The target was a DUF3293 domain-containing protein from Xanthomonadales.

Target sequence: MPSLSPPDLRLAHRWTQTGRISLWRYLENERNYPGWHLNADPTGCQSLLALLDALAADGAGSRTLLITAPSKTELGVPNNRRGLAAWVAPEKLRFTLSTTDDHWSFPVDAAPAALEVGSAWLAALREGIAGIANGHGDYAIGKGSHRLWFWW

Starting minibinder, 83 residues: MLKVNAKEILKMAEKVLEQVYDEAGGVLGKPTVKLVKILNEIFDEIEEAIEKGESEVSSENFKGKSEDVRKVYAKVVEKYLAQ

This is the structural model for those sequences.
Amino acid sequence: MPSLSPPDLRLAHRWTQTGRISLWRYLENERNYPGWHLNADPTGCQSLLALLDALAADGAGSRTLLITAPSKTELGVPNNRRGLAAWVAPEKLRFTLSTTDDHWSFPVDAAPAALEVGSAWLAALREGIAGIANGHGDYAIGKGSHRLWFWW
Amino acid sequence: MLKVNAKEILKMAEKVLEQVYDEAGGVLGKPTVKLVKILNEIFDEIEEAIEKGESEVSSENFKGKSEDVRKVYAKVVEKYLAQ
């Protein structure tokens, strides 16, 4: 069982977001690309990896990410309806590391958007984020229609 | 060259995509995501043909597409004809 860091030692409290992080879901052709879609610039990817490290070291916790709407270039990577499929982006994402190891919750209809995962998903999240940074994308993780797609 | 009903082949392509997602586990690796993107290209080409008023499609609709797209289209047609 992981030990939770005391509040004055929590690394995630000292973490600050850097870089650009984009997150969206489709309103059109949803069956083709269900769930949430992620892109980030290299600085944003490093910031996300640092957050995962901080939360893992703390054992659990939450932080809110500021989300930028996807650019035309980013929408062109999955290329849903040749990049023209209708989409929506939230302003913020609450990211939570849960103490339930296999937990995965990323509903498309939550307001505000909230991703909750257990520690069993951290390796997959790191692989997806590193993939964005390295141009190795075409990767998705999660359960059922509540997946997270990683694009570069 | 074999022509098939565009709306019916679109339904078959949609069924194949559904099967890909139904069989997927918690991690979709690069080969699976590549197949999803190929099926989406096929979807887009057939829908474009329908929007232009074409009732049928054939391999000619995919002449400018990658070998992978053409091969997957052929397999979708094969499944459609076998049903």

All structures and binding effects described here, however plausible, were computed rather than measured.

## Step 1: Y21F

With Y21F in place, the binder was predicted to outbind the starting design. Y21, in helix 1, had hydrogen-bonded to the backbone of target N32 and rested against P34 and W149. Phenylalanine gave up the bond but lay against all three, suggesting that the hydroxyl was dispensable. Binder N40 also gained a hydrogen bond to the target's N79 backbone, and binder E47 a salt bridge to target R81. This variant became the baseline.

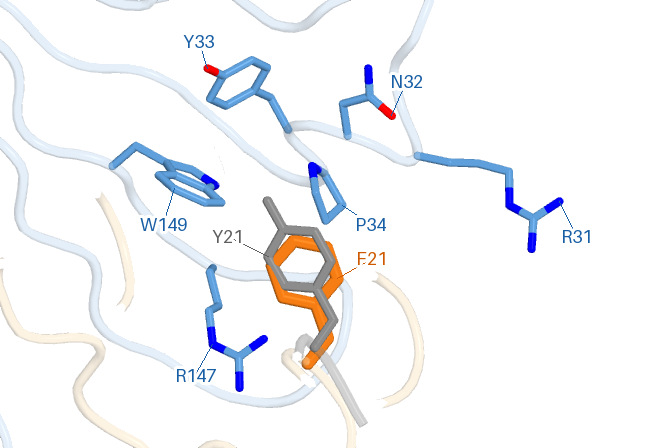
Y21F with the old side chain in gray, the new one in orange, and target residues including N32, P34 and W149 in blue. Each close-up shows one of several predicted models, with close polar atoms joined by dashes; the discussion ignores those that don't recur across predictions.

## Step 2: E47F

Per the model, E47F probably impaired recognition of the target severely. The helix 2 glutamate had paired with target R81, whereas phenylalanine found no lasting partner. An uncharged ring was presumably a poor substitute for an acid beside arginine, and E47 was retained.

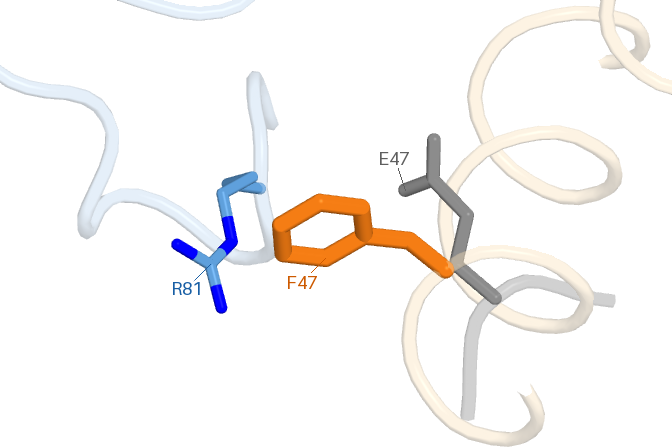
E47F beside target R81.

## Step 3: K37Q

As for K37Q, predicted binding was essentially unaffected. K37, in helix 2, had formed a salt bridge with target D138, hydrogen-bonded to the V77 backbone and touched P78 and W151. Glutamine lost the salt bridge but stayed against W151 and bonded to the backbones of both V77 and P78, which may have compensated. The baseline kept lysine.

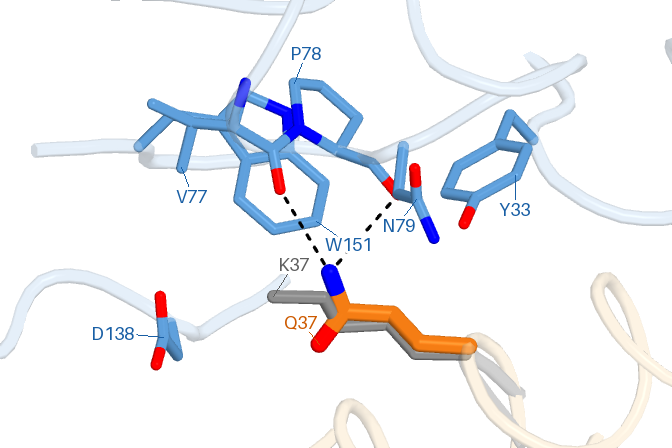
K37Q with target V77, P78, D138 and W151.

## Step 4: V36M and N40V

Taken together, V36M and N40V appeared to strongly disfavor binding in the model. In helix 2, methionine still touched target W149, as V36 had. V40 lay against target N32 and Y33 but could not reproduce the asparagine's hydrogen bond to the N79 backbone. The salt bridge from binder E47 to target R81 also disappeared. These polar losses may have mattered, though neither mutation could be blamed individually, and both were dropped.

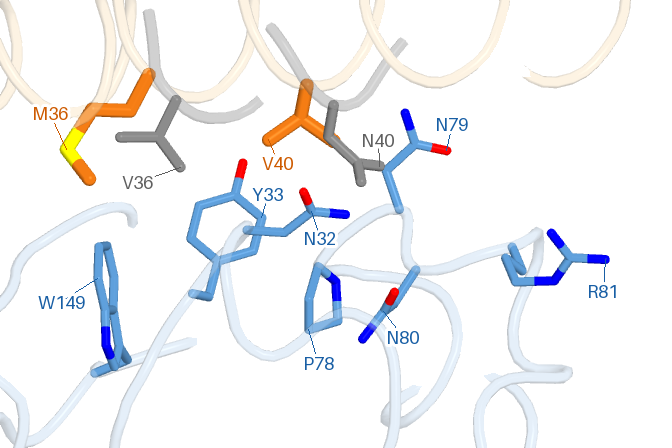
V36M and N40V among target N32, Y33, N79 and W149.

## Step 5: G26D

Carrying G26D, the binder was expected to fall far short of the baseline. G26, in the loop between helices 1 and 2, had made a backbone-to-backbone hydrogen bond with target G142. With aspartate there, the binder could not be placed reliably on the target. The close approach may have required glycine's small size or its unusual backbone freedom.

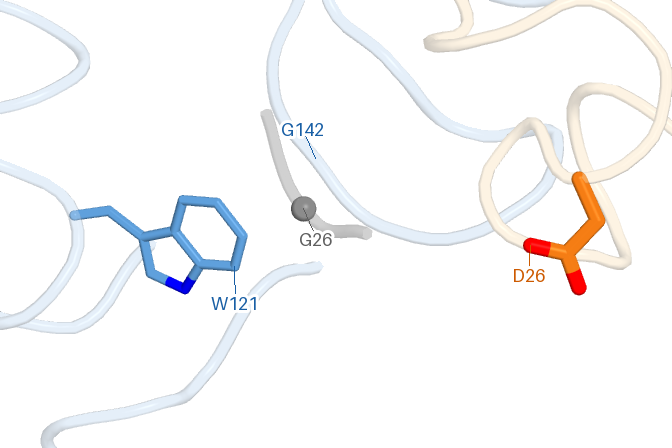
G26D laid onto the earlier design's pose, near target W121 and G142.

## Step 6: L17Y

According to the model, L17Y probably weakened recognition of the target. L17, in helix 1, had rested against target R31 and N32. Tyrosine kept the N32 contact and added a hydrogen bond to its backbone, but no longer touched R31. The new bond apparently did not make up for the leucine's fit, so L17 stayed.

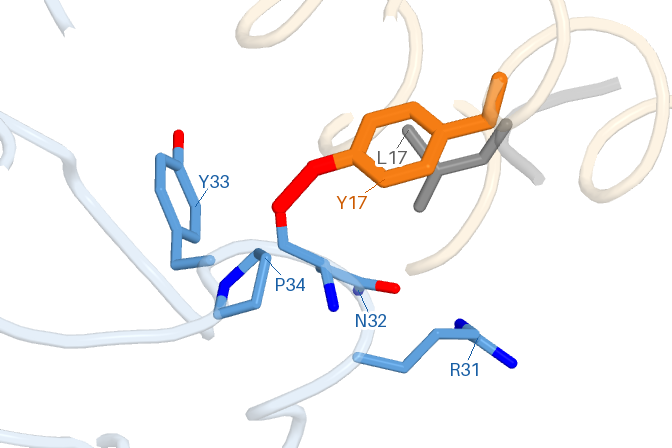
L17Y alongside target R31, N32, Y33 and P34.

## Step 7: E18S and F21V

In the case of E18S with F21V, predicted binding suffered badly. In helix 1, E18 had formed a salt bridge with target R31, and F21 had lain against target N32, P34 and W149. The double mutant gave no dependable bound structure. Removing the charge, shrinking the ring to a valine, or both could have been responsible.

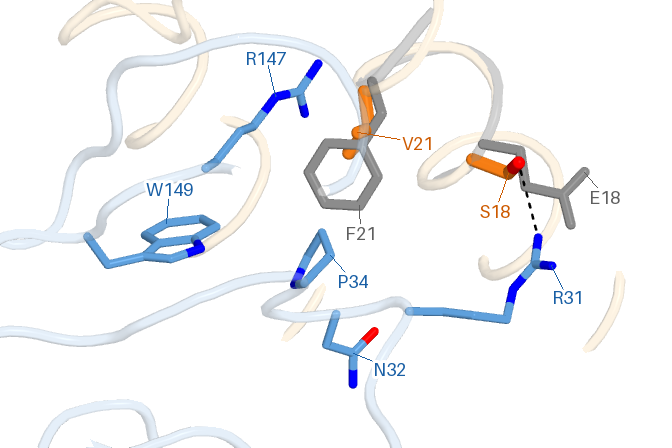
E18S and F21V with target R31, N32, P34 and W149.

## Step 8: V27F and V36M

As a pair, V27F and V36M were computed to be highly unfavorable for binding. Binder loop residue V27 had touched target Y139 and I141, while binder V36 had touched target W149. The variant's position on the target was uncertain, so crowding by the larger side chains was only a possibility. V36M had now appeared in two poor variants, but in neither was its effect isolated.

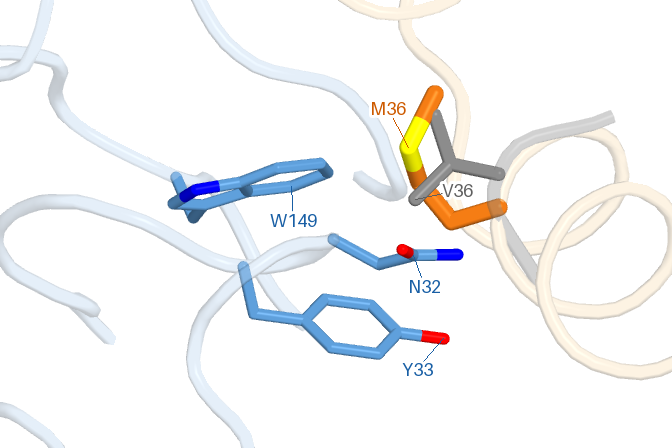
V36M near target N32, Y33 and W149.

## Step 9: G26F

With G26F in place, the modelled binder appeared to underperform the baseline by a wide margin. Glycine had bonded to the backbone of target G142, but no trustworthy complex emerged with phenylalanine. An aromatic ring had fared much like an acid, which pointed to space or loop geometry as the constraint more than to charge.

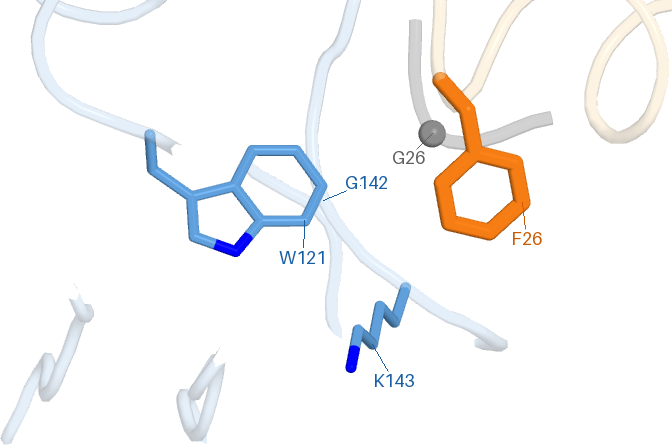
G26F with target W121, G142 and K143.

## Step 10: V27Q

Per the model, V27Q probably left recognition of the target intact. Valine had made nonpolar contact with target Y139 and I141. Glutamine still reached I141 and hydrogen-bonded to Y139, apparently an even trade, and binder L28 picked up contact with target W149. The mutation was not carried forward.

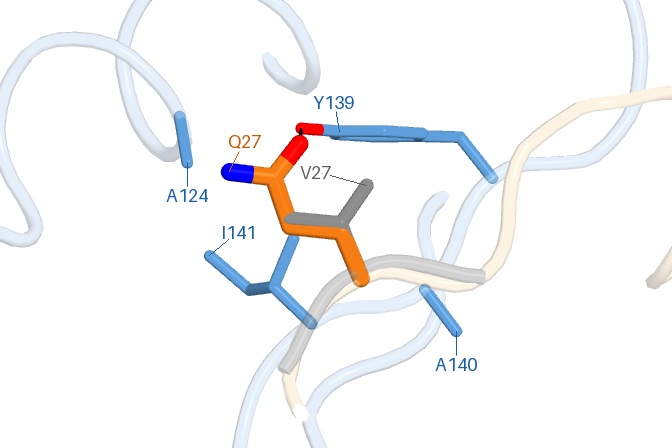
V27Q next to target A124, Y139, A140 and I141.

## Step 11: L28Y

When it came to L28Y, computed binding suffered greatly. Tyrosine preserved the loop leucine's backbone hydrogen bond with target A140 and its contacts with A140 and R147, even adding a hydrogen bond to R147. However, binder G25 lost its bond to target R147, and binder N40 its bond to target N79. The larger ring may have displaced other parts of the interface.

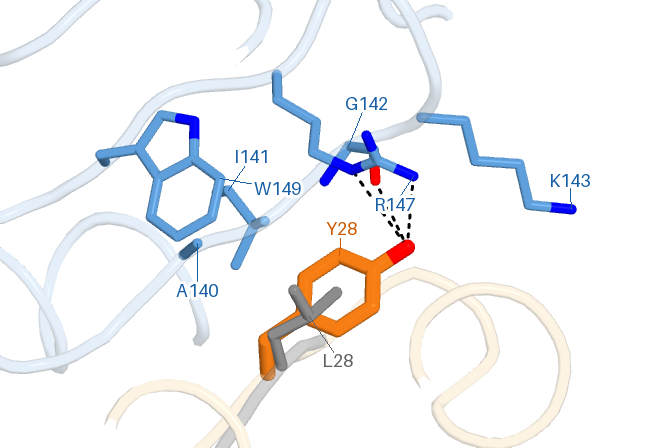
L28Y with target A140, R147 and W149.

## Step 12: K37M

Taken on its own, K37M appeared to be binding-neutral in the prediction. Methionine stayed against target P78 and W151 while giving up lysine's salt bridge to D138 and hydrogen bond to V77. Together with K37Q, this suggested that the charge was optional, with the W151 contact common to all three side chains. The baseline was unchanged.

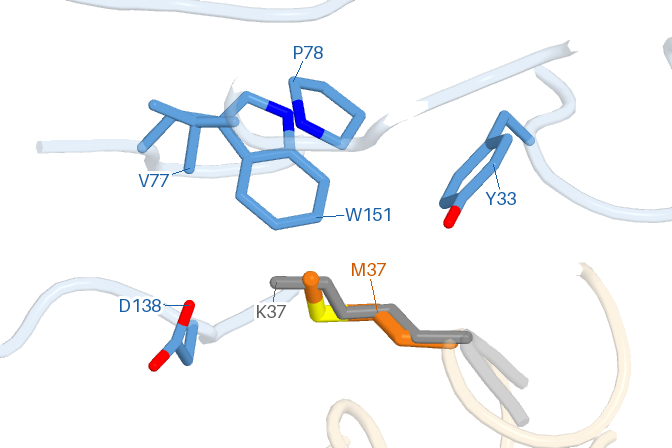
K37M among target V77, P78, D138 and W151.

## Step 13: G26A and K37Q

With G26A and K37Q installed, the binder was predicted to trail far behind the baseline. No reliable arrangement was found to compare with the old contacts, those of G26 with target G142 and of K37 around target W151. Since K37Q alone had been neutral, G26A was the likely cause, implying that even a methyl group was too much at this point in the loop.

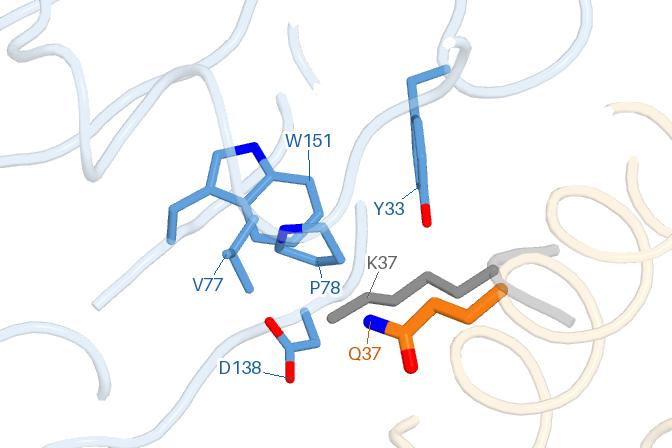
K37Q near target Y33, V77, P78, D138 and W151.

## Step 14: V33F

The model indicated that V33F probably did major harm to recognition. Binder V33, in helix 2, had nestled among target D138, Y139, W149 and W151. Phenylalanine touched these and target Y33 too, but binder K37 lost hold of target V77 and P78, and binder N40 of target Y33. The ring may have been too bulky to let the helix seat properly.

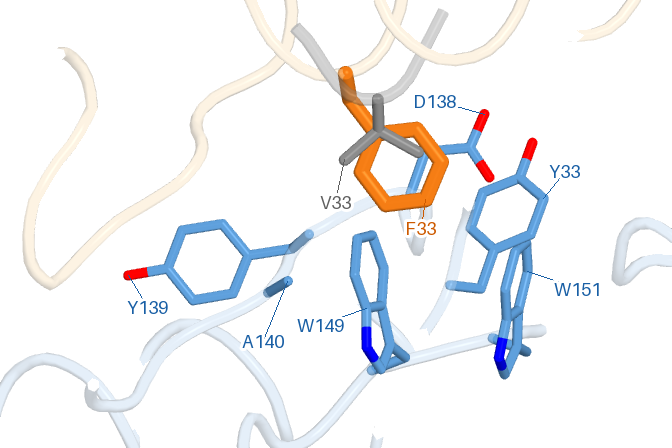
V33F surrounded by target Y33, D138, Y139, W149 and W151.

## Step 15: G29I

On introducing G29I, predicted binding fell sharply. The binder's loop glycine had only grazed target D138 and Y139, and isoleucine made no consistent contact. Binder K37 again parted from target V77 and P78, although new polar contacts formed farther along helix 2. The local contacts did not explain so large a drop; altered loop geometry was one possibility.

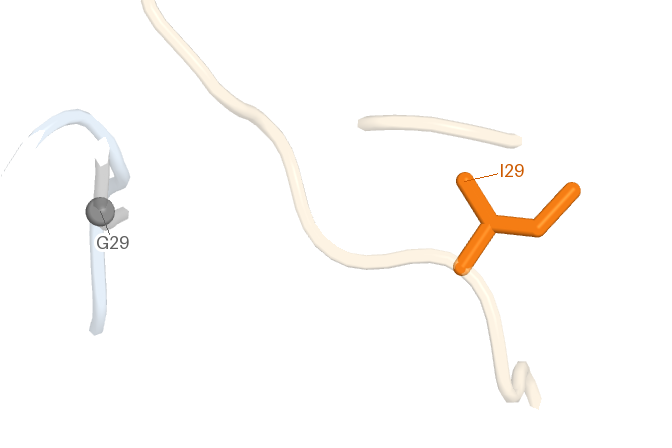
G29I with the old binder laid onto the new pose and no target residue close enough to draw.

## Step 16: N40Y

By itself, N40Y appeared to favor binding in the model. Asparagine had touched target Y33 and bonded to the N79 backbone. Tyrosine lay against target N32 and Y33 and bonded to the Y33 backbone instead, while binder D44 gained hydrogen bonds to target N29 and N32. A ring with a polar tip seemed to suit this target loop. Meanwhile, binder F21 left target P34 and W149 for R147. The variant became the baseline.

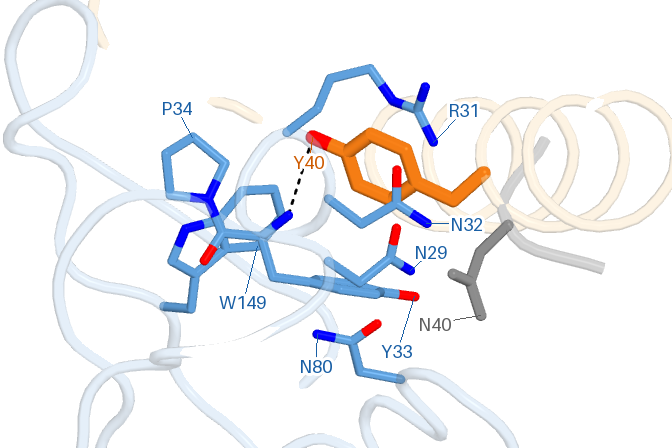
N40Y with target N29, N32, Y33 and W149.

## Step 17: F43R

Bearing F43R, the binder was expected to perform far below the new baseline. F43, in helix 2, had leaned on target R31. Arginine kept that contact and hydrogen-bonded to target N32, but brought a positive charge close to that of R31. Repulsion was a likely cause, perhaps compounded by the loss of binder Y40's bond to the target's Y33 backbone. F43 was retained.

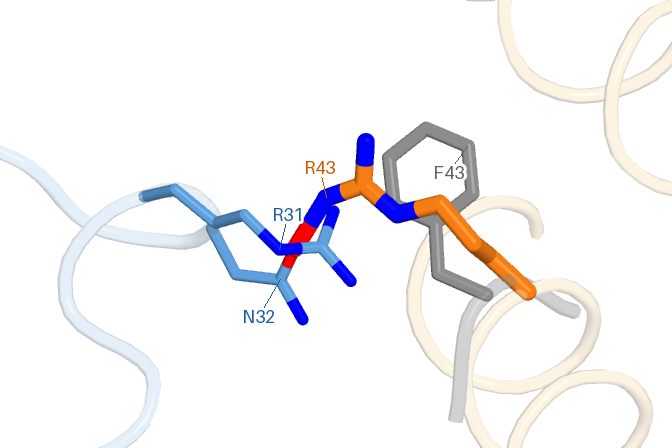
F43R beside target R31 and N32.

## Step 18: F21E and E47D

Per the model, F21E with E47D probably enhanced recognition of the target. F21 had been resting against target R147, and glutamate turned that contact into a salt bridge. Binder E47 had by now paired with target R31, a bridge that the shorter aspartate preserved. Binder Y40 also took over from V36 against target W149. The new charge pair was a plausible source of the gain, but neither mutation was tested alone. Both entered the baseline.

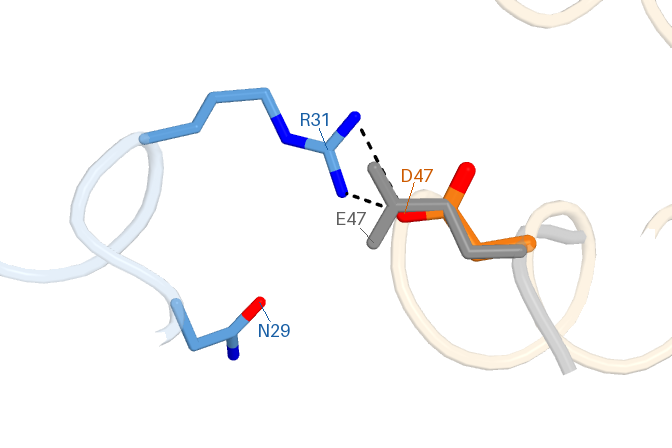
E47D near target N29 and R31.

## Step 19: L28G

As for L28G, modelled binding deteriorated severely. L28 had bonded to the backbone of target A140 and laid its side chain against A140 and R147. With glycine, no convincing bound position was found. Glycine could in principle make the same backbone bond, so the leucine side chain was probably needed to cover this surface or steady the loop. The mutation was discarded.

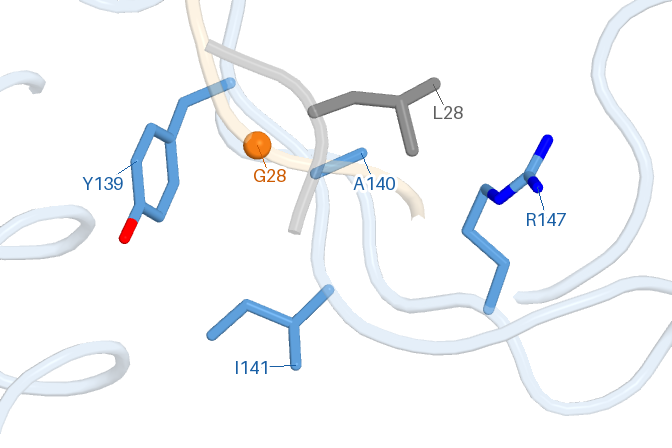
L28G laid onto the earlier design's pose, with target Y139, A140, I141 and R147.

## Final design and target preferences

The best design was that of step 18, which differed from the start by Y21E, N40Y and E47D. It ranked far above the start in predicted binding, and its interface was modelled with confidence.

Final sequence: MLKVNAKEILKMAEKVLEQVEDEAGGVLGKPTVKLVKILYEIFDEIDEAIEKGESEVSSENFKGKSEDVRKVYAKVVEKYLAQ

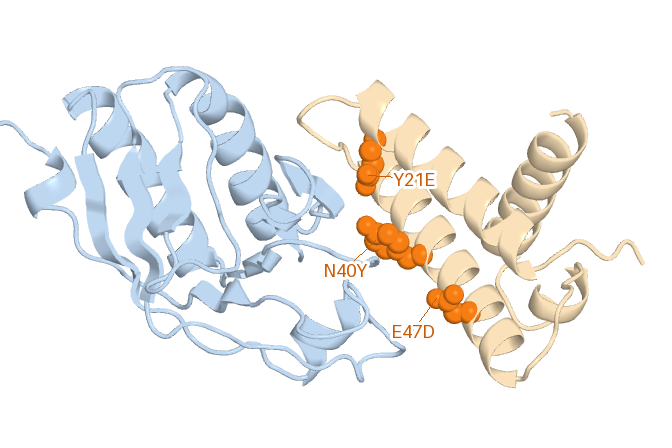
The whole final complex, with the target in pale blue, the binder in pale orange and the side chains that differ from the start as orange spheres.

The predictions favored a binder whose backbone hydrogen-bonded directly to the target's, with binder G26, L28 and K30 meeting target G142, A140 and D138, respectively. Around this stretch they preferred glycine at binder positions 26 and 29, leucine at 28, and a compact valine at 33 against target Y139, W149 and W151. Binder positions 27 and 37 were more forgiving, accepting glutamine at either and methionine at 37.

Along helix 2, the predictions favored tyrosine at binder position 40, offering both a ring and a hydrogen bond to the target loop at N32 and Y33, and phenylalanine over arginine at 43. The target's arginines were well matched by acids: binder E14 and D47 paired with R31, E45 and E48 with R82, and E21 with R147. Glutamate at 21 was seen only alongside Y40 and D47, so its suitability may have depended on them.

The changes to avoid, by these predictions, were adding a side chain at binder position 26 or 29, enlarging 17, 28 or 33 to an aromatic ring, removing the side chain at 28, replacing the acid at 47 with a nonpolar ring, and placing a positive charge beside target R31.